# Reshaping a nanobody against an autophagy-related protein

A lone phenylalanine, set in a helix beside strands and loops rich in lysine and arginine, marks this site on a eukaryotic autophagy-related protein. All structures and binding changes here were computed, not measured.

Target: MNKSSFKQEHDFEKRKAEALKIREKYPDRIPVIVEKAEQSDVPDIDKKKYLVPADLTVGQFVYVVRKRVHLSAEKAIFIFVDNVLPPTGAMMSSIYDEKKDEDGFLYVTYSGENTFGSSMDL

Starting nanobody: DVQLQESGGGLVQAGGSLRLSCAASGSDVAGFDMGWWRQAPGKEREFVARIDVLGNTKLADSVKGRFTISIDSAENTLALQMNRLKPEDTAVYYCFAVLDGEYWGQGTQVTVSS

Here is the predicted structure of the unmutated complex.
């Protein structure tokens, strides 16, 4: 099981302090951590932390993730929060308010498959 | 890491034009909110223009109709076209970007003489 490498690299108090600092300095943005789903064959993302505009929809944020992963137009990518595909029309701020971690970050996983955490071949 | 480098500043007569460029290195600009801020002597830094991750632009009221902001993805640069310049546009202009944090350039001086 792939644990969040951001959580492994940074202790809880540092993560909490950073998220609070982001929210105070940028009240119109939400702090999001983006990580690849375990066993997905899509490319790794080069940056994990994002200061996402609060008025961006989930679908618009997927577009940003596609660009950062450099995924070709014919390949699908999906994002998950708590192992669930959020509605593409939902505001990222709404997802944040409902699903943010105790440390104040929203954790998002991306995959080339629309079924989080499952191996297609088991 | 990401670094921003402005260029294109200088001295220009009122009514003239300048084009500022901001070259990004260390990352491509995809997914960044980018923009320009300026600071005149003795004044606080003020917003000039931004372009968001979707390509939507916003300009300060004082520059609407005169300035245009754009990104050249092939050159990995942000540009500010400044037309019909006024002496009150005199300032240091800073390139600004947000993705995983805040990035600022060192600034480029624009001086508009009457």
């Amino acid at each position: 099981m792939n644990k969040s490498s951001f959580k492994q690299e940074h202790d809880f108090e540092k993560r909490k302090a950073e998220a609070l600092k982001i929210r105070e300095k940028y009240p119109d943005r939400i702090p999001v951590i983006v990580e690849k789903a375990e066993q997905s064959d899509v490319p790794d993302i080069d940056k994990k932390k994002y200061l996402v505009p609060a008025d961006l929809t989930v679908g618009q944020f997927v577009y940003v993730v596609r660009k950062r992963v450099h995924l070709s137009a014919e390949k699908a990518i999906f994002i998950f929060v708590d192992n669930v595909l959020p509605p593409t029309g939902a505001m990222m701020s709404s997802i944040y308010d409902e699903k943010k971690d105790e440390d104040g970050f929203l954790y998002v996983t991306y995959s080339g498959e629309n079924t989080f955490g499952s191996s297609m071949d088991l | 890491d990401v670094q921003l480098q402005e260029s294109g500043g200088g001295l220009v007569q009122a009514g003239g034009s300048l084009r500022l460029s901001c070259a990004a290195s260390g990352s491509d600009v995809a997914g960044f909110d980018m923009g320009w801020w300026r600071q005149a002597p003795g004044k606080e830094r003020e917003f000039v223009a931004r372009i968001d991750v979707l390509g939507n632009t916003k300009l300060a009221d004082s520059v609407k109709g005169r300035f245009t902001i754009s990104i050249d993805s092939a050159e990995n640069t942000l540009a500010l076209q400044m037309n019909r310049l006024k002496p009150e546009d005199t300032a240091v202009y800073y390139c600004f970007a947000v993705l995983d944090g805040e990035y600022w350039g060192q600034g480029t001086q624009v001086t508009v003489s009457s």

Numbering is sequential along each chain, without an antibody scheme. Replacements always belong to the nanobody, and each mutant was built on and compared with the working design, the best so far.

## 1. Ser27Arg/Val98Tyr

Ser27 in CDR1 hydrogen-bonded to target Arg68, and Val98 in CDR3 packed against target Arg29 and Leu51. The modelled interface deteriorated sharply, leaving no reliable pose. Charge repulsion near Arg68 or crowding by the tyrosine may have been responsible.

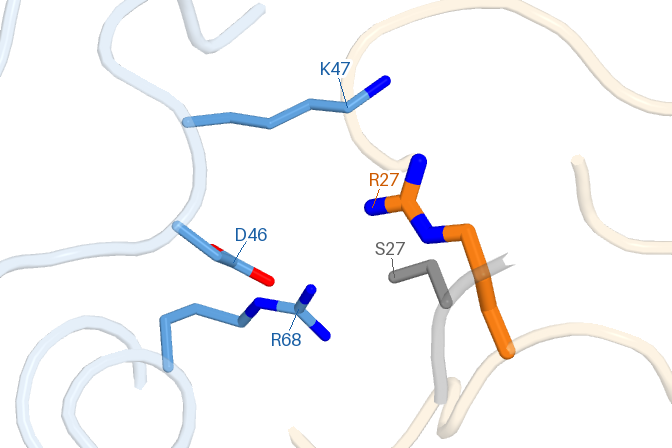
Ser27Arg is shown with target Asp46, Lys47 and Arg68, with the old side chain gray, the new one orange and target residues blue. In every panel, a dashed line is a polar contact in that particular model; the description keeps to bonds found in a majority of the models.

## 2. Asp33Glu/Asp52Tyr

Asp33 in CDR1 packed and formed a salt bridge with target Arg29, while Asp52 in CDR2 had no steady partner. The modelled interface improved, making this the working design. Glu33 kept the salt bridge, and Tyr52 lay against target Pro53. Aromatic rings pack well on proline, which plausibly helped, though the replacements were not tested separately.

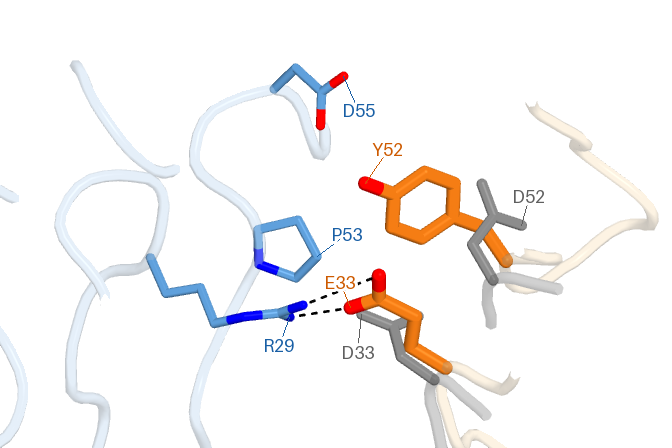
Asp33Glu/Asp52Tyr is shown with target Arg29, Pro53 and Asp55.

## 3. Asp28Gln/Val98Tyr

Asp28 in CDR1 held target Arg68 through a salt bridge and a backbone hydrogen bond, and Val98 still touched target Arg29 and Leu51. A steep deterioration followed, and the model could not place the nanobody with confidence. Tyr98 had now featured in two such mutants, suggesting limited room, although it was never tried alone.

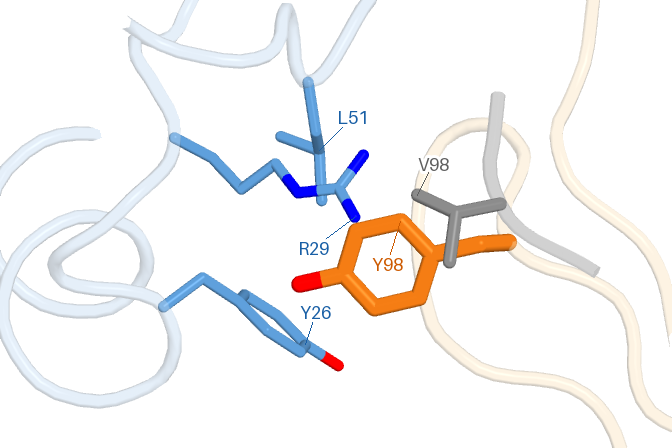
Val98Tyr is shown with target Tyr26, Arg29 and Leu51.

## 4. Asp28Gly/Asp100Ser

Asp28 was salt-bridged to target Arg68, and Asp100 in CDR3 to target Lys47. This mutant improved the modelled interface and became the working design. Gly28 had no steady contact and Ser100 only grazed the target, but the nanobody's Phe32 gained packing against target Tyr50, Leu51 and Val52. Smaller side chains perhaps let the loops settle, trading exposed salt bridges for hydrophobic burial.

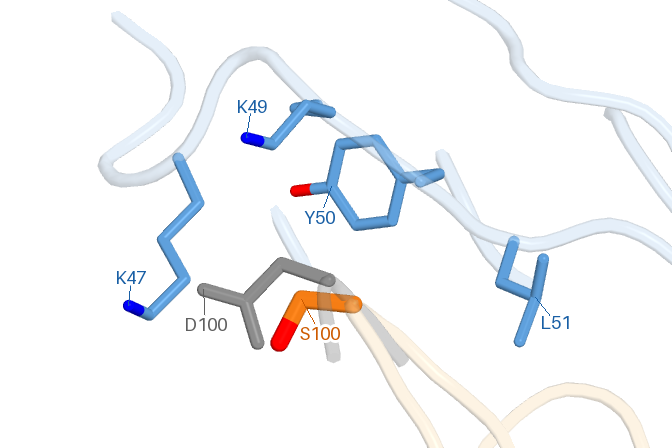
Asp100Ser is shown with target Lys47, Lys49, Tyr50 and Leu51.

## 5. Phe32Asn/Glu102Asn

Phe32 in CDR1 sat among target Tyr50, Leu51, Val52, Pro53, Leu56, Phe61 and Val64. Glu102 in CDR3 touched target Tyr26 and paired with Arg29. The modelled interface deteriorated severely, and no dependable pose emerged. A small polar amide probably suited that hydrophobic pocket poorly, and removing the glutamate's charge may have added to the loss.

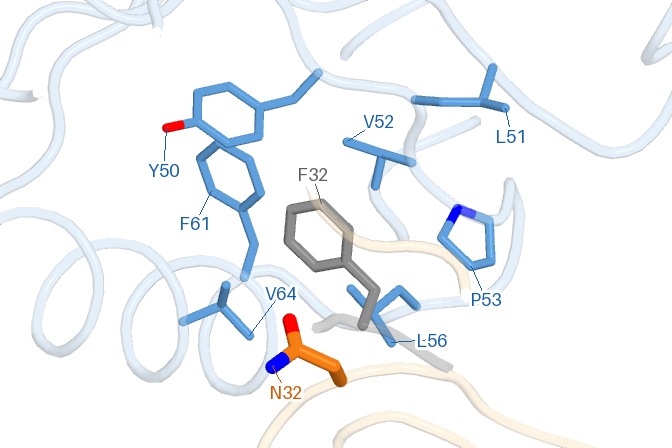
Phe32Asn, laid onto the earlier design's pose, is shown with target Tyr50, Leu51, Val52, Pro53, Leu56, Phe61 and Val64.

## 6. Val29Leu/Gly101Trp

Val29 in CDR1 packed against target Lys67, and Gly101 in CDR3 just brushed target Leu51. The modelled interface deteriorated. Leu29 found no steady partner, Trp101 hardly reached Leu51, and the nanobody's Asn56 lost its hydrogen bond to target Gln60. The extra bulk apparently bought no useful packing.

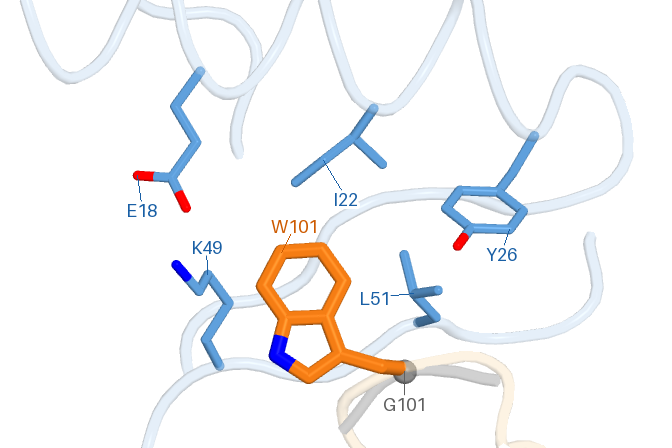
Gly101Trp is shown with target Glu18, Ile22, Tyr26, Lys49 and Leu51.

## 7. Phe32Leu/Gly101Asn

Phe32 occupied the hydrophobic pocket, while Gly101 skimmed target Leu51. Replacing both made the modelled interface deteriorate. Leu32 stayed in the pocket but no longer reached target Leu51 or Leu56, and Asn101 made only glancing contact. Leucine probably underfilled the space, though losing glycine's flexibility could also have mattered.

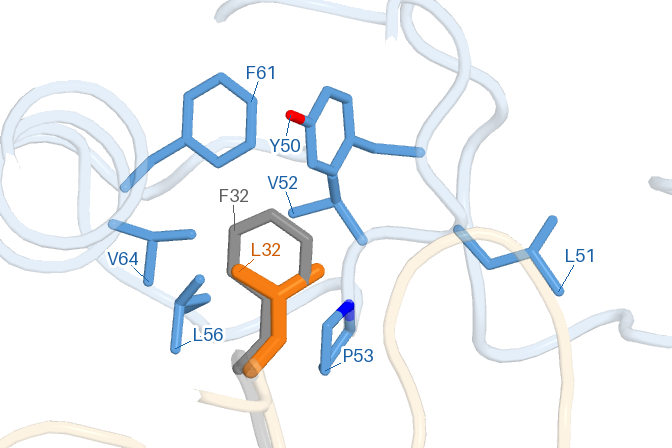
Phe32Leu is shown with target Tyr50, Leu51, Val52, Pro53, Leu56, Phe61 and Val64.

## 8. Tyr52Phe/Leu99Glu

Tyr52 packed against target Pro53, Asp55 and Leu56, and hydrogen-bonded to Asp55. Leu99 in CDR3 touched target Tyr50 and Arg68 and made a backbone-to-backbone hydrogen bond with Leu51. The result was a deterioration of the modelled interface. Phe52 kept the packing but lost the hydrogen bond, while Glu99 kept its contacts and added a salt bridge to Arg68. The missing hydroxyl, or the cost of partly burying a charge, may have outweighed that gain.

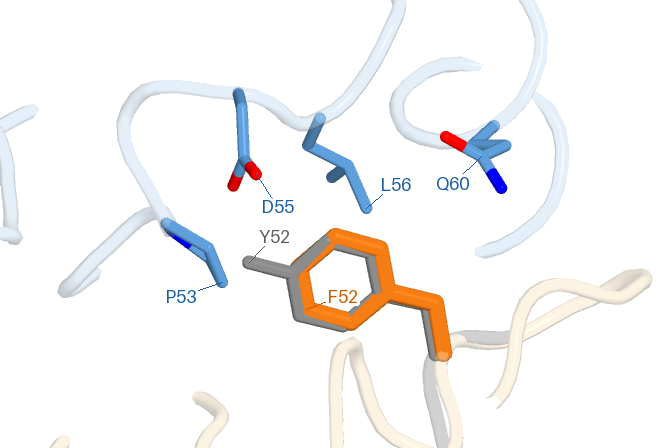
Tyr52Phe is shown with target Pro53, Asp55, Leu56 and Gln60.

## 9. Val29Gln/Phe32Tyr

Val29 rested on target Lys67, and Phe32 filled the pocket around target Phe61. Here the modelled interface deteriorated greatly. Gln29 scarcely touched the target. Tyr32 hydrogen-bonded to the backbone of target Leu51 but lost Tyr50, so its hydroxyl may have displaced the ring in a largely nonpolar space.

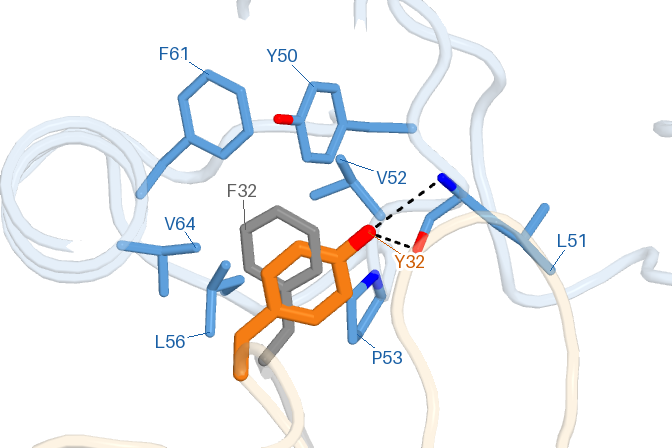
Phe32Tyr is shown with target Tyr50, Leu51, Val52, Pro53, Leu56, Phe61 and Val64.

## 10. Val29Thr/Gly31Leu

In CDR1, Val29 contacted target Lys67 and Gly31 lightly touched target Val64. The modelled interface improved, and both replacements were carried forward. Thr29 had no steady contact and Leu31 only grazed Val64, but the nanobody's Ala30 gained packing on Lys67 and a backbone hydrogen bond to target Arg68. The benefit was probably indirect, through loop shape.

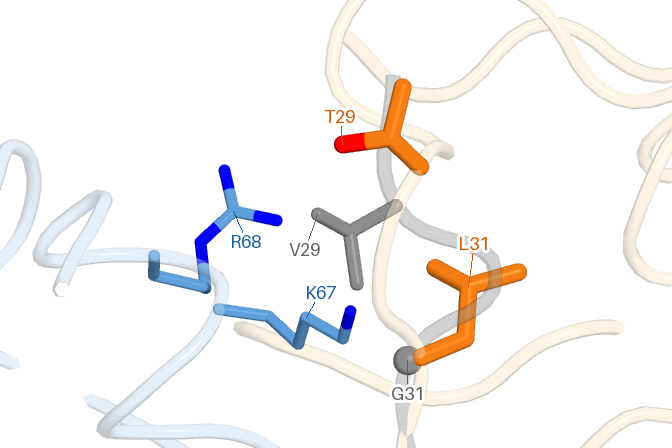
Val29Thr/Gly31Leu is shown with target Lys67 and Arg68.

## 11. Tyr52Asn/Leu54Phe

In CDR2, Tyr52 covered target Pro53, Asp55 and Leu56, while Leu54 lay against target Gln60 and Tyr63. A large deterioration of the modelled interface resulted. Asn52 retained only Leu56. Phe54 kept the leucine's partners, but the neighbouring Val53 lost its hold on Gln60. Losing the tyrosine ring, or crowding by the phenylalanine, may have unsettled the loop.

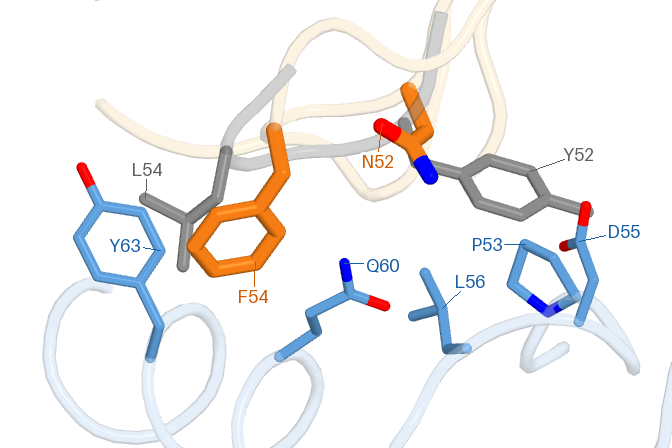
Tyr52Asn/Leu54Phe is shown with target Pro53, Asp55, Leu56, Gln60 and Tyr63.

## 12. Phe32Tyr/Phe96Asp

Phe32 lay in the pocket, whereas Phe96 at the base of CDR3 hardly touched target Arg29. The modelled interface deteriorated drastically, with no trustworthy pose. This repeated the poor showing of Tyr32, although Asp96 might also have disturbed the nanobody's own packing.

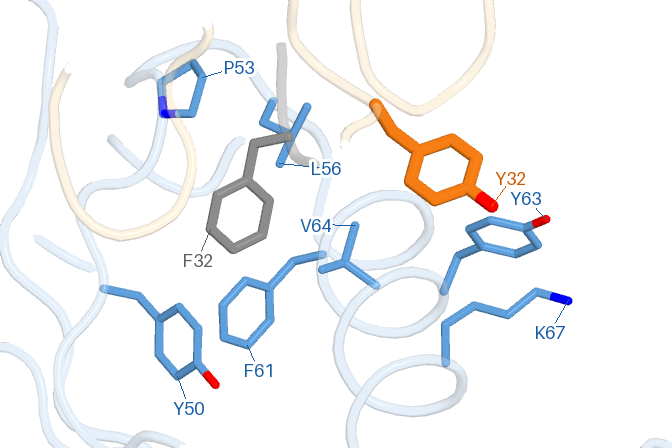
Phe32Tyr, laid onto the earlier design's pose, is shown with target Tyr50, Pro53, Leu56, Phe61, Tyr63, Val64 and Lys67.

## 13. Phe32Ile/Gly101Trp

Phe32 spanned the pocket from target Tyr50 to Val64, and Gly101 lay at the edge of target Leu51. With these replacements, the modelled interface deteriorated. Ile32 lost target Leu51, Val52 and Phe61, and Trp101 again made only faint contact. Like leucine, isoleucine seemed unable to match the ring's reach, though Trp101 could have shared the blame.

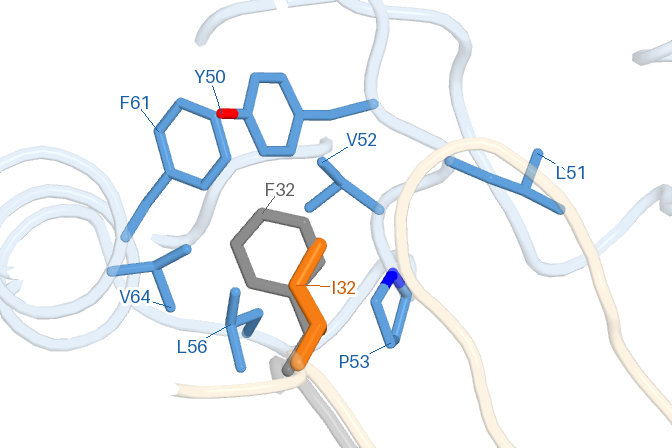
Phe32Ile is shown with target Tyr50, Leu51, Val52, Pro53, Leu56, Phe61 and Val64.

## 14. Val53Tyr/Asn56Tyr

Val53 in CDR2 packed against target Gln60, Tyr63 and Val64, and both its backbone and Asn56 hydrogen-bonded to Gln60. The mutant's modelled interface deteriorated substantially. Tyr53 exchanged Gln60 for target Lys67, Tyr56 merely packed on Gln60, and both hydrogen bonds vanished. The two rings were probably too bulky for a close fit against this helix.

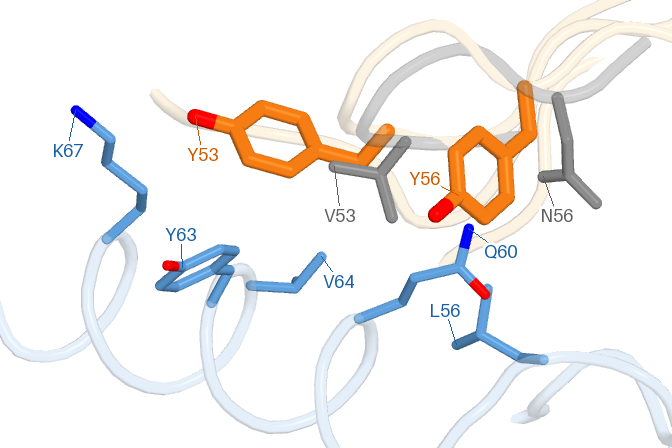
Val53Tyr/Asn56Tyr is shown with target Leu56, Gln60, Tyr63, Val64 and Lys67.

## 15. Asn56Ser/Val98Thr

Asn56 hydrogen-bonded to target Gln60, and Val98 packed against target Arg29 and Leu51. The modelled interface was essentially unchanged, so the working design stayed. Ser56 only brushed Gln60, suggesting that this hydrogen bond was dispensable. Thr98 lost Arg29 but kept Leu51, probably because threonine resembles valine in shape.

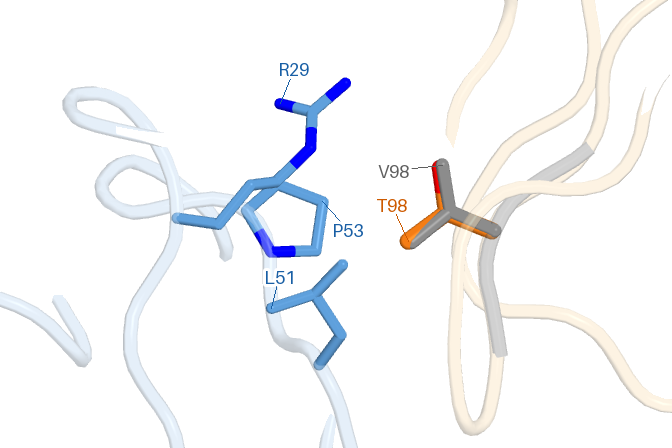
Val98Thr is shown with target Arg29, Leu51 and Pro53.

## 16. Glu33Leu/Arg50Gln

Glu33 touched target Pro53 and formed a salt bridge with Arg29, while Arg50 in CDR2 paired with target Asp55. The modelled interface held about level, and neither replacement was kept. Both bridges disappeared, but Leu33 still packed on Pro53, and the nanobody's Lys58 took over Asp55, perhaps compensating.

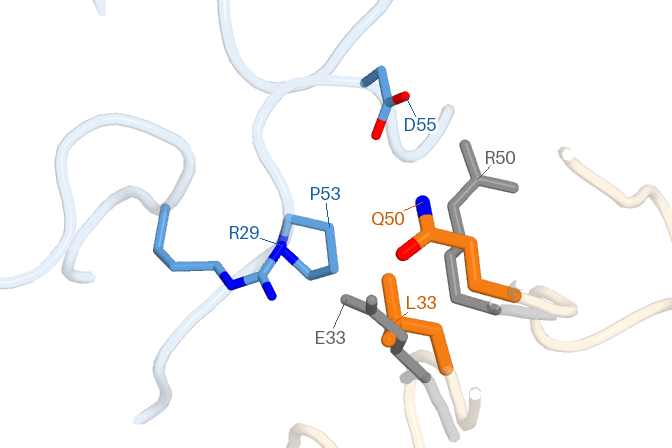
Glu33Leu/Arg50Gln is shown with target Arg29, Pro53 and Asp55.

## What this target wants

Mutant 10 was the best overall, carrying Asp28Gly/Val29Thr/Gly31Leu/Asp33Glu/Asp52Tyr/Asp100Ser. Its interface was confidently predicted and greatly improved over the start.

Final nanobody: DVQLQESGGGLVQAGGSLRLSCAASGSGTALFEMGWWRQAPGKEREFVARIYVLGNTKLADSVKGRFTISIDSAENTLALQMNRLKPEDTAVYYCFAVLSGEYWGQGTQVTVSS

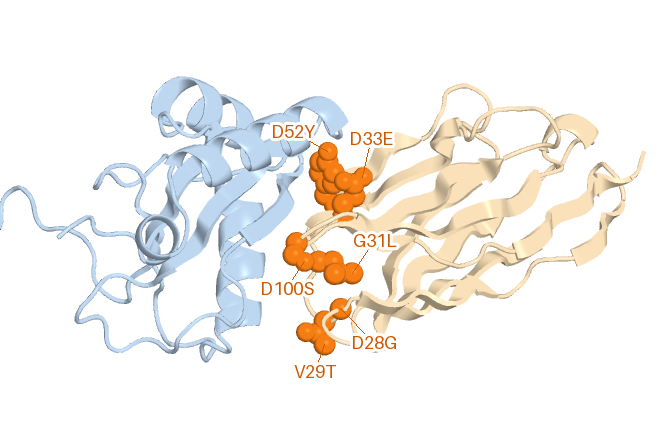
The final complex is shown with the target pale blue, the nanobody pale orange and side chains that differ from the start as orange spheres.

Because replacements came in pairs, individual preferences remain inferences. The predictions favor phenylalanine at nanobody position 32, filling the hydrophobic pocket around target Phe61; every mutant with a smaller or more polar residue there fared worse. They also favor tyrosine at 52, with its ring on target Pro53 and its hydroxyl available to Asp55.

Around these anchors, the model preferred compact side chains: valine at 53 against the target helix, valine or threonine at 98 against target Leu51, and leucine at 99 beside target Tyr50. Backbone hydrogen bonds from nanobody Ala30 to target Arg68, Val53 to target Gln60, and Leu99 to target Leu51 supported the fit.

Several salt bridges proved expendable, so the predictions favor close packing over added charge. They argue against bulky aromatics at nanobody positions 53, 98 and 101, and above all against disturbing Phe32.